Nanobody design review: Late endosomal/lysosomal adaptor and MAPK and MTOR activator 5 from Kickxellaceae

Target sequence: MSNKNMDLKKTFDSICAVPGSVGAMMVHEDGAVVRVSGDLHEESEGFALSSLMKDAAELVAMIRPETTALTRVTISRQSDTTVVATPYQKHIFCVKLTGP

Starting nanobody, numbered sequentially along the chain like the target: EVQLVESGGGLVQAGGSLRLSCVASGITEELDEQAWYRQPPGNERDWVATINDDEQYYADSVKGRFTVSRDNAKNTLYLQMNSLEPEDTATYYCWDQDHPIWGQGTLVTVSS

Predicted complex (target, then binder):
Amino acid sequence: MSNKNMDLKKTFDSICAVPGSVGAMMVHEDGAVVRVSGDLHEESEGFALSSLMKDAAELVAMIRPETTALTRVTISRQSDTTVVATPYQKHIFCVKLTGP
Amino acid sequence: EVQLVESGGGLVQAGGSLRLSCVASGITEELDEQAWYRQPPGNERDWVATINDDEQYYADSVKGRFTVSRDNAKNTLYLQMNSLEPEDTATYYCWDQDHPIWGQGTLVTVSS
Repeated sequence: MSNKNMDLKKTFDSICAVPGSVGAMMVHEDGAVVRVSGDLHEESEGFALSSLMKDAAELVAMIRPETTALTRVTISRQSDTTVVATPYQKHIFCVKLTGP
Repeated sequence: EVQLVESGGGLVQAGGSLRLSCVASGITEELDEQAWYRQPPGNERDWVATINDDEQYYADSVKGRFTVSRDNAKNTLYLQMNSLEPEDTATYYCWDQDHPIWGQGTLVTVSS
């Protein structure tokens, strides 16, 4: 395993350890699902998340062209679950959280 | 410079099987994340399967029918496709996280 991929694996393991985490997914920006844990395991969710992150980045660039790159997208619903997605190293890291 | 060459495509009847190969040449580094994508005629390229470390992941449409594997000694990635359906008709591409250049691909045609 390369040093880059060890860093990616450590990053994935750290989001799996976040209090309230019930599932996590790591998706390459081209759409490939690369790692999965817990209750975020449907591969169709990975493709949808990559598409959403691309659209969000385009929107941010249109609204605030002087702004730095997109850092986080948070999706919350009435069901008390939240999905947080963050780009890092040509990948998208996603975690599903319970609560408030 | 690394080159990825796909092979093994062809015409097959529904229910049949094919095994695709992707040979990487000019490799000087470890290959970690590798995947198969496919592009159906007139459509965008879609993710099919990933192999990373000891783990494999599949798109829902191929799960249970396709198997990705690799032989690191030969720098070769494989896709075993069973129970083929006409909807599997596409040009299949191999992919590597460190060499993001698409090759010509290998055409798979599944007839009814």

All structures and outcomes here are computed predictions, and none has been confirmed by experiment.

Variant 1. The binder takes Asp32Leu and Glu33His in CDR1 and Trp95Glu in CDR3. Asp32 hydrogen-bonds to target Ser2 and Asn5, Glu33 to target His91, and Trp95 rests on target His28 while bonding to Asp30. The mutant should bind far less avidly than the starting design, which is the current lead. The model cannot place it reliably. Lost hydrogen bonds and a new acid near target Asp30 are both plausible causes.

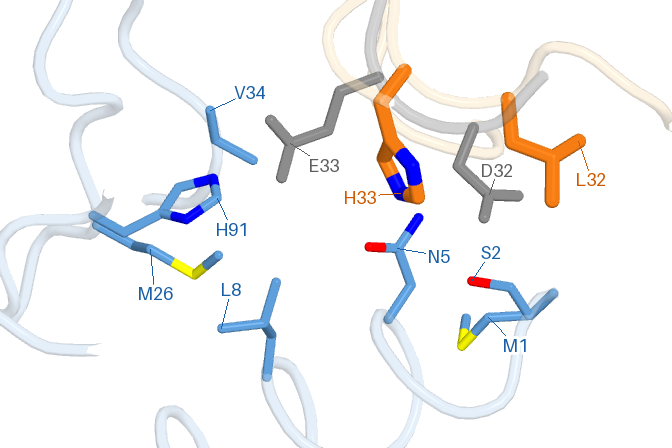
Glu33His and Asp32Leu, overlaid on the earlier pose near target Ser2, Asn5 and His91, with old side chains gray, new ones orange and target residues blue. These views use one predicted model apiece and draw its polar contacts as dashes; some don't hold up in repeat predictions, and the text doesn't count them.

Variant 2. Asn52Tyr and Tyr58Met alter CDR2, where Asn52 lies against target Val34 and Tyr58 grazes target Glu43. For predicted binding, the pair is strongly detrimental. No dependable complex emerges, and the modest original contacts do not explain why.

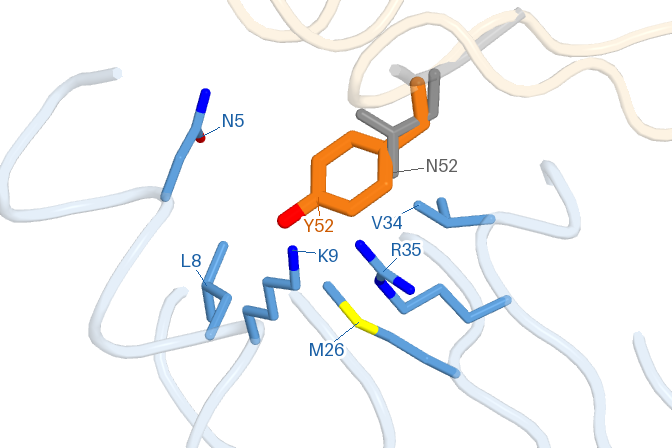
Asn52Tyr among target Asn5, Leu8, Lys9, Met26 and Val34.

Variant 3. Tyr57Asp and Tyr58Asp replace neighbouring CDR2 rings. Tyr57 covers the target from Val33 to Val36 and bonds to the Val36 backbone, while Tyr58 brushes target Glu43. Predicted affinity is much lower than the current lead's, and the pose is uncertain. Short acids probably cover the valines poorly and may repel Glu43.

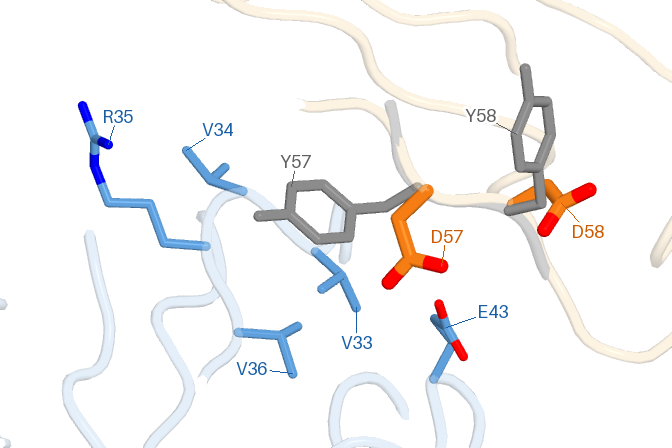
Tyr57Asp and Tyr58Asp, overlaid on the earlier pose beside target Val33 to Val36 and Glu43.

Variant 4. Thr50Val in CDR2 and Gln97Tyr in CDR3 remove side chains that hydrogen-bond to the target's Val33 backbone and Asn5, respectively. The edits are expected to weaken the complex greatly. Val50 only skims target Ala32 to Val34, Tyr97 settles on target His28, and binder Asp32 loses its bonds to target Ser2. The new contacts, including bonds from the framework, apparently fail to repay these losses.

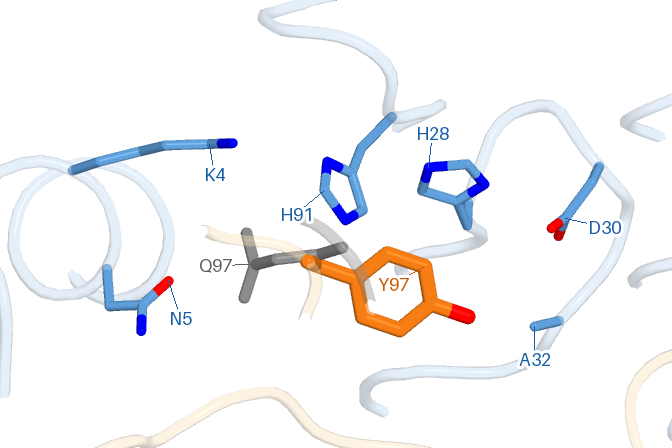
Gln97Tyr near target Asn5, His28 and His91.

Variant 5. The edits are Glu33Arg, Thr50Ile and Tyr58Trp. On the target, Glu33 meets Val34 and His91, Thr50 meets Val33, and Tyr58 just reaches Glu43. Modelled binding falls far short of the current lead's, with no trustworthy placement. Reversing the charge beside His91 is one possible cause, though all three side chains also grow.

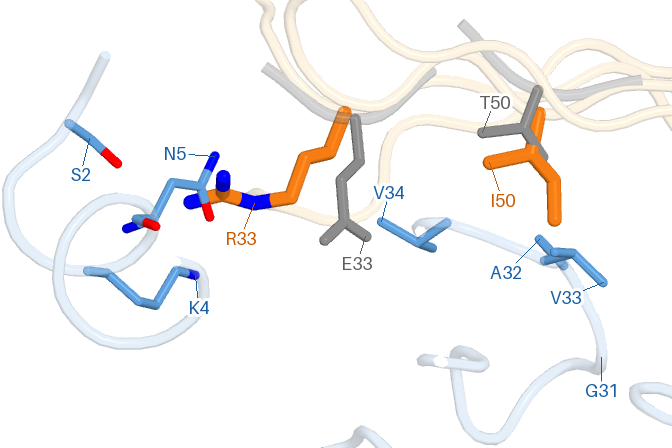
Glu33Arg and Thr50Ile, overlaid on the earlier pose near target Asn5 and Ala32 to Val34.

Variant 6. Thr50Asp, Tyr57Val and Ala59Gly all fall in CDR2. Thr50 and Tyr57 both touch target Val33, while Ala59 has no lasting contact. The mutant should bind much less avidly than the current lead. Its position is unresolved, perhaps because a charge arrives on a nonpolar patch just as the ring covering it goes.

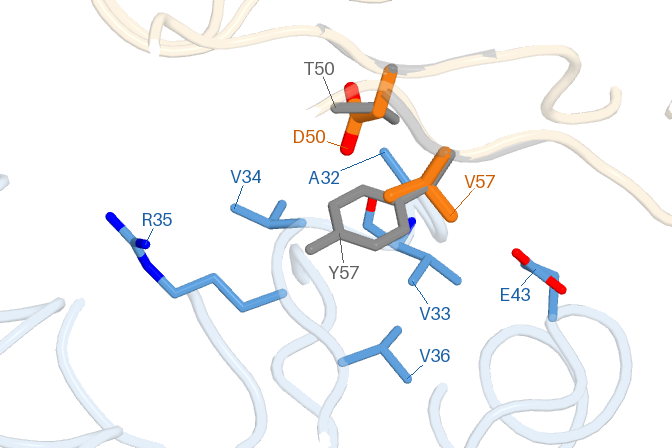
Tyr57Val and Thr50Asp, overlaid on the earlier pose along target Ala32 to Val36.

Variant 7. Glu33Met, Glu55Gly and Tyr57Asn replace the partner of target His91, a CDR2 residue without stable contact, and the ring over target Val33 to Val36. As far as predicted binding goes, the set is very harmful. No reliable pose results. Losing the His91 hydrogen bond and the ring together may be too much, but the edits cannot be separated.

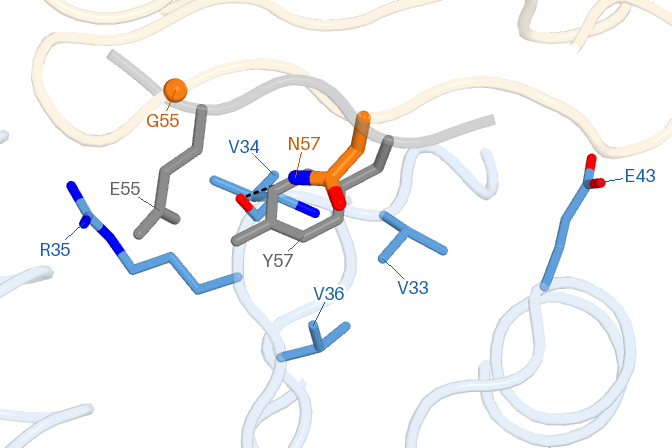
Tyr57Asn and Glu55Gly beside target Val33 to Val36.

Variant 8. Thr28Ile changes a CDR1 residue with no persistent contact, and Tyr57Ser shortens the side chain spanning target Val33 to Val36. Computed affinity is far below the current lead's, and the docking is uncertain. Uncovering that stretch, with nothing to compensate, is the likelier cause.

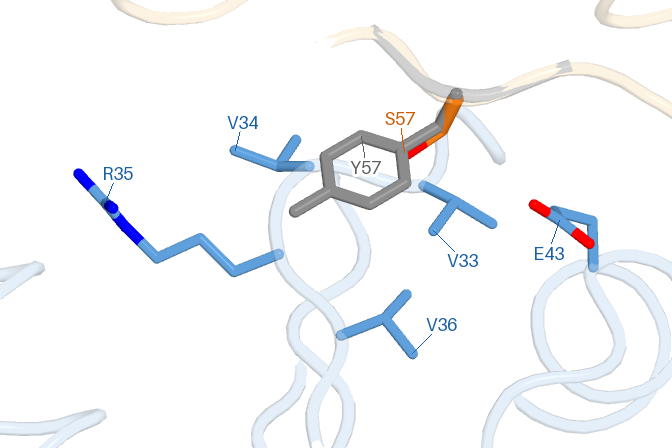
Tyr57Ser, overlaid on the earlier pose beside target Val33 to Val36.

Variant 9. Asn52Lys and Tyr57Gln replace two binder residues that lie on target Val34. They are expected to weaken the complex severely, and the model finds no convincing arrangement. Besides the loss of the ring, a lysine may sit badly near target Lys9 and Arg35.

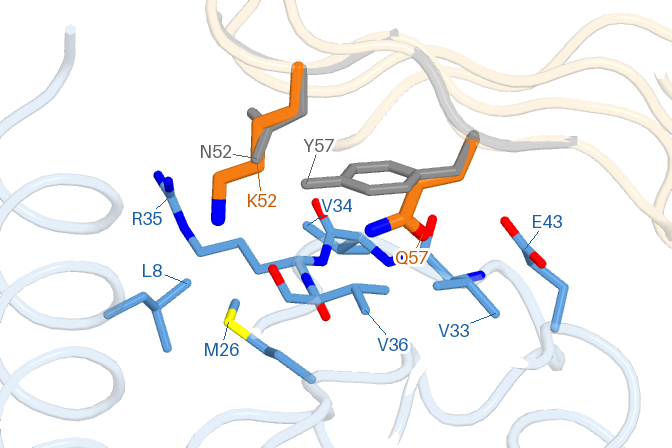
Tyr57Gln and Asn52Lys, overlaid on the earlier pose near target Met26 and Val33 to Val36.

Variant 10. Asn52Phe and Tyr57Asn change the same positions, one touching target Val34 and the other Val33 to Val36. Predicted binding outperforms the current lead, so both edits carry forward. Phe52 fits between the target's helix (Asn5, Lys9) and strands (Met26, Val34, Arg35). Asn57 bonds to the target's Val34 backbone, and binder Asp53 gains a salt bridge to target Lys9, although binder Asp32 lets go of target Ser2. Burying the ring plausibly drives the gain, but Asn57 may contribute. The tyrosine in variant 2 had an extra hydroxyl and different companions, so it is not a clean comparison.

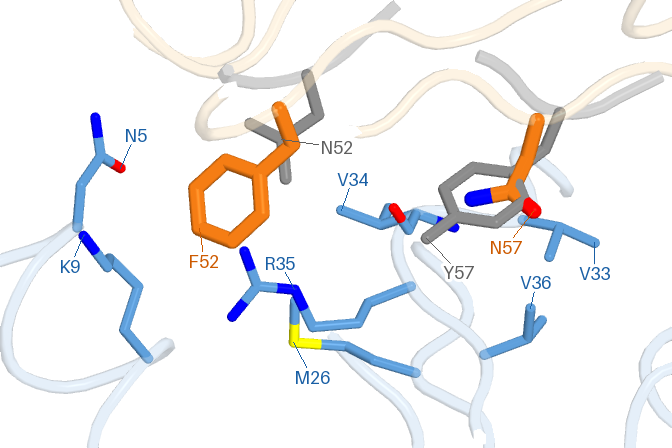
Tyr57Asn and Asn52Phe with target Asn5, Lys9, Met26 and Val33 to Val36.

Variant 11. Glu29Ser changes a CDR1 residue that brushes target Ser2, and Phe52Leu replaces the ring between the target's helix and strands. The mutant should bind less avidly than the current lead. Ser29 makes no lasting contact, Leu52 keeps only target Val34 and Arg35, and binder Asp53 loses target Lys9. Leucine seems too small to reach across to the helix.

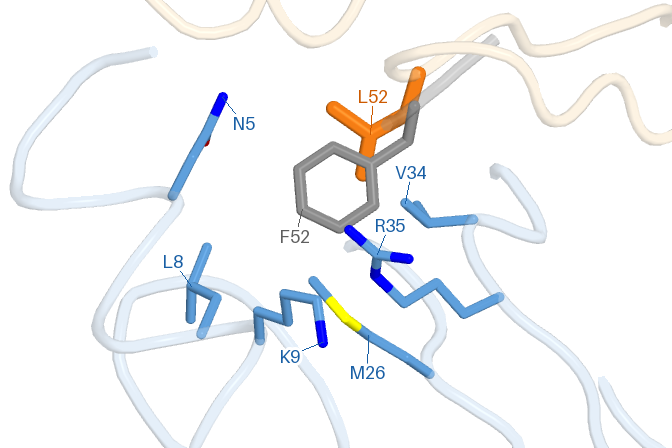
Phe52Leu among target Asn5, Lys9, Met26, Val34 and Arg35.

Variant 12. Glu29Asn, Glu33Tyr and Glu55Tyr remove three binder acids. On the target, Glu29 grazes Ser2, Glu33 bonds to His91, and Glu55 now pairs with Arg35 and bonds to the Val36 backbone. For predicted binding, the set is highly detrimental. The complex cannot be modelled with confidence, probably because bulky neutral rings cannot reproduce those polar pairings.

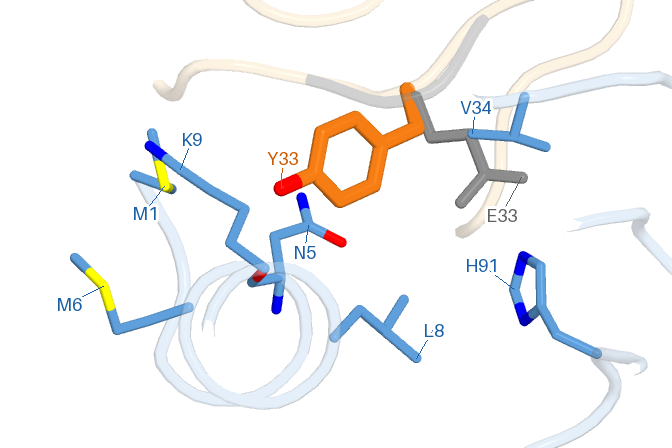
Glu33Tyr, overlaid on the earlier pose near target Asn5, Leu8, Val34 and His91.

Variant 13. Asn57Arg replaces the partner of the target's Val34 backbone, and Asp98Glu lengthens a CDR3 residue that skims target Lys4. Predicted affinity is lower than the current lead's. Arg57 lies on target Val33 and Val36 without the backbone bond, Glu98 has no stable contact, and binder Glu55 stops packing against target Arg35. A regained bond from binder Gln97 to target Asn5 apparently does not make up for this.

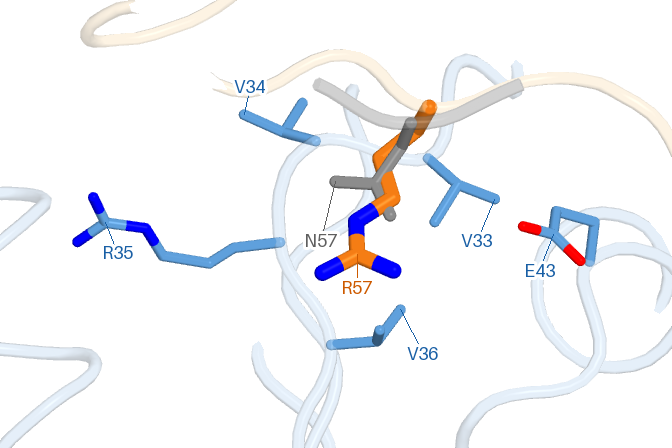
Asn57Arg beside target Val33 to Val36.

Variant 14. The edits are Glu29Ile, Thr50Met and Ala59Arg. Glu29 and Ala59 only brush target Ser2 and Glu43, respectively, while Thr50 touches target Val34 and bonds to the Val33 backbone. The set is expected to strengthen the complex greatly, and the variant becomes the current lead. Met50 spreads over target Ala32 to Val34, and Arg59 forms a salt bridge with target Glu43. Ile29 has no lasting contact, but nearby binder Leu31, Asp32 and Glu33 gain contacts with target Met1, Ser2 and Asn5. Wider nonpolar cover and the new charge pair are both plausible reasons, and neither is isolated.

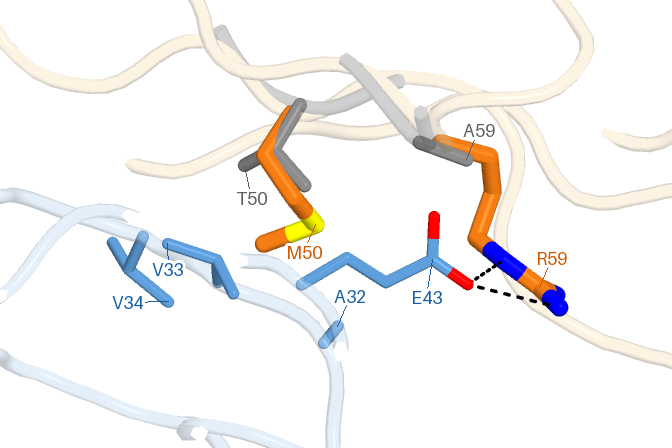
Thr50Met and Ala59Arg with target Ala32 to Val34 and Glu43.

Variant 15. Glu55Trp, Asn57Tyr and Asp98Leu replace binder residues that bond to target Arg35, the Val34 backbone, and Ser2 and Asn5, respectively. Modelled binding badly underperforms the current lead, with no settled pose. Tyr57 was accommodated in the starting design, so the loss of both acids or the changed surroundings may be responsible.

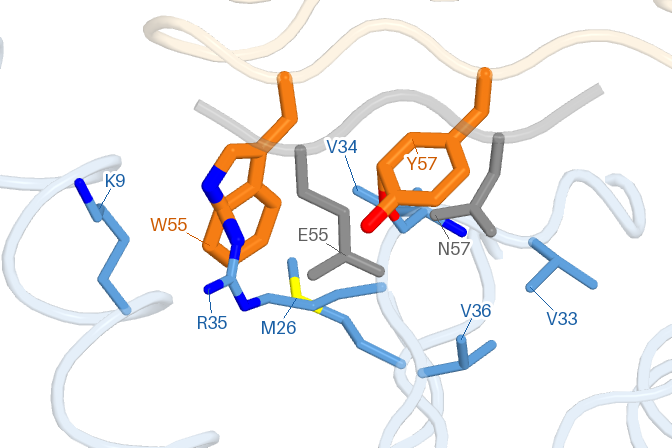
Glu55Trp and Asn57Tyr beside target Val33 to Val36.

Variant 16. Phe52Trp enlarges the ring that now also touches target Met1 and Leu8. Gln97Leu and Asp98Trp replace CDR3 residues that meet target His91, and Ser2 and Asn5, respectively. The mutant should bind far less avidly than the current lead, and its placement is unreliable. Trp52 may overfill the pocket, though the lost CDR3 hydrogen bonds could matter as much.

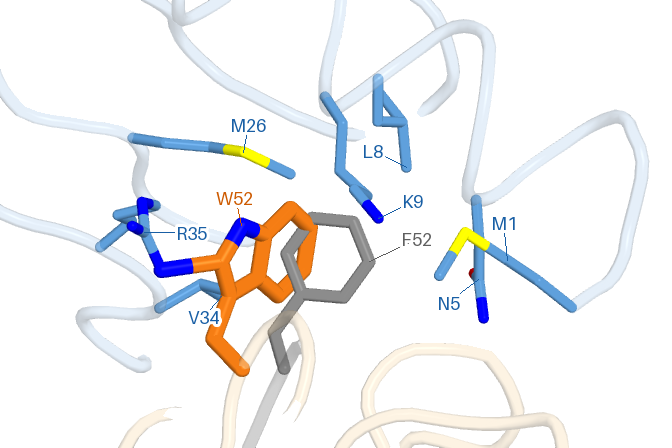
Phe52Trp among target Met1, Asn5, Leu8, Lys9, Met26 and Val34.

Variant 17. Glu33Asp shortens the side chain bonded to target His91, and Asn57Gln lengthens the one bonded to the target's Val34 backbone. For predicted binding, the pair is severely detrimental, leaving no credible pose. Both edits keep their functional groups, which suggests that exact reach matters in at least one position.

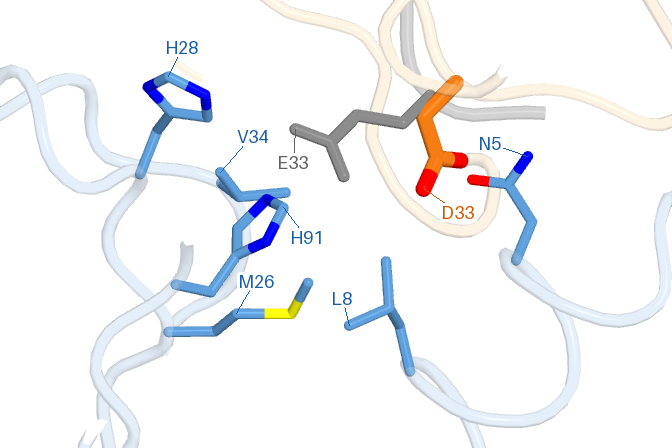
Glu33Asp, overlaid on the earlier pose near target Asn5, Val34 and His91.

Variant 18. Gln97Met and Asp98Gln alter CDR3, where Gln97 rests on target His91 and Asp98 bonds to target Ser2 and Asn5. Computed affinity is much lower than the current lead's, and the binding mode is unclear. A short acid may suit the start of the target's helix better than a longer amide, although Met97 could share the blame.

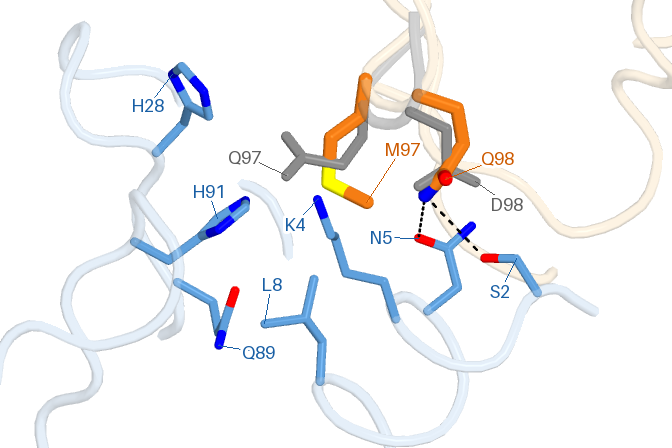
Gln97Met and Asp98Gln near target Ser2, Lys4, Asn5 and His91.

Variant 19. The edits are Leu31Thr, Asn57Leu and Asp98Asn. On the target, Leu31 touches Met1, Asn57 bonds to the Val34 backbone, and Asp98 bonds to Ser2 and Asn5. The set is expected to weaken the complex sharply, and no reliable structure results. Leucine has no side-chain group for the backbone bond, and the other edits may loosen the hold on the target's N-terminus.

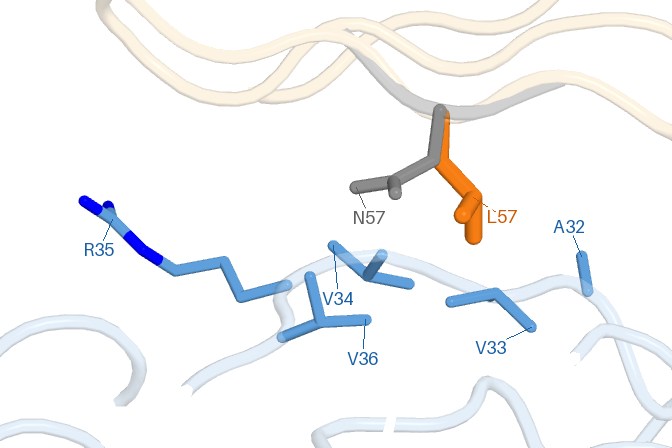
Asn57Leu, overlaid on the earlier pose beside target Ala32 to Val36.

The best design overall is variant 14, carrying Glu29Ile, Thr50Met, Asn52Phe, Tyr57Asn and Ala59Arg. It has a confidently modelled interface and is predicted to bind far better than the starting nanobody.

Final sequence: EVQLVESGGGLVQAGGSLRLSCVASGITIELDEQAWYRQPPGNERDWVAMIFDDEQNYRDSVKGRFTVSRDNAKNTLYLQMNSLEPEDTATYYCWDQDHPIWGQGTLVTVSS

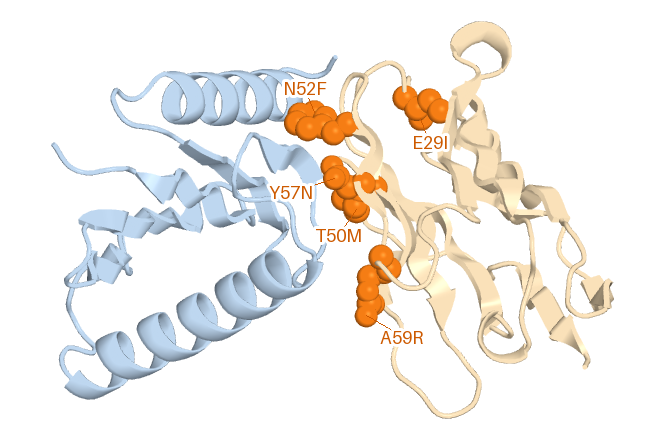
The whole final complex, with the target pale blue, the binder pale orange and side chains that differ from the start as orange spheres.

For this target, the predictions favor a nonpolar centre in CDR2, with binder Phe52 in the pocket around target Leu8, Met26 and Val34, and binder Met50 beside framework Trp47 on target Ala32 and Val33. Alongside Phe52, they favor a short amide at binder position 57 that can bond to the target's strand backbone.

Around that centre, they favor matched charges: binder Asp53 and Glu55 facing target Lys9 and Arg35, and binder Arg59 facing target Glu43. Binder Glu33 at target His91 and binder Asp98 at target Ser2 and Asn5 appear worth keeping, since every variant that changes either fares worse. Binder Leu31, Asp32, Tyr37, Trp95 and Gln97 complete the modelled interface.

The predictions disfavor leucine, tryptophan or lysine at binder position 52, removing Tyr57 without filling the pocket at 52, and trading the interface acids for bulky neutral groups. Every variant combines edits, so these preferences for individual positions remain inferences.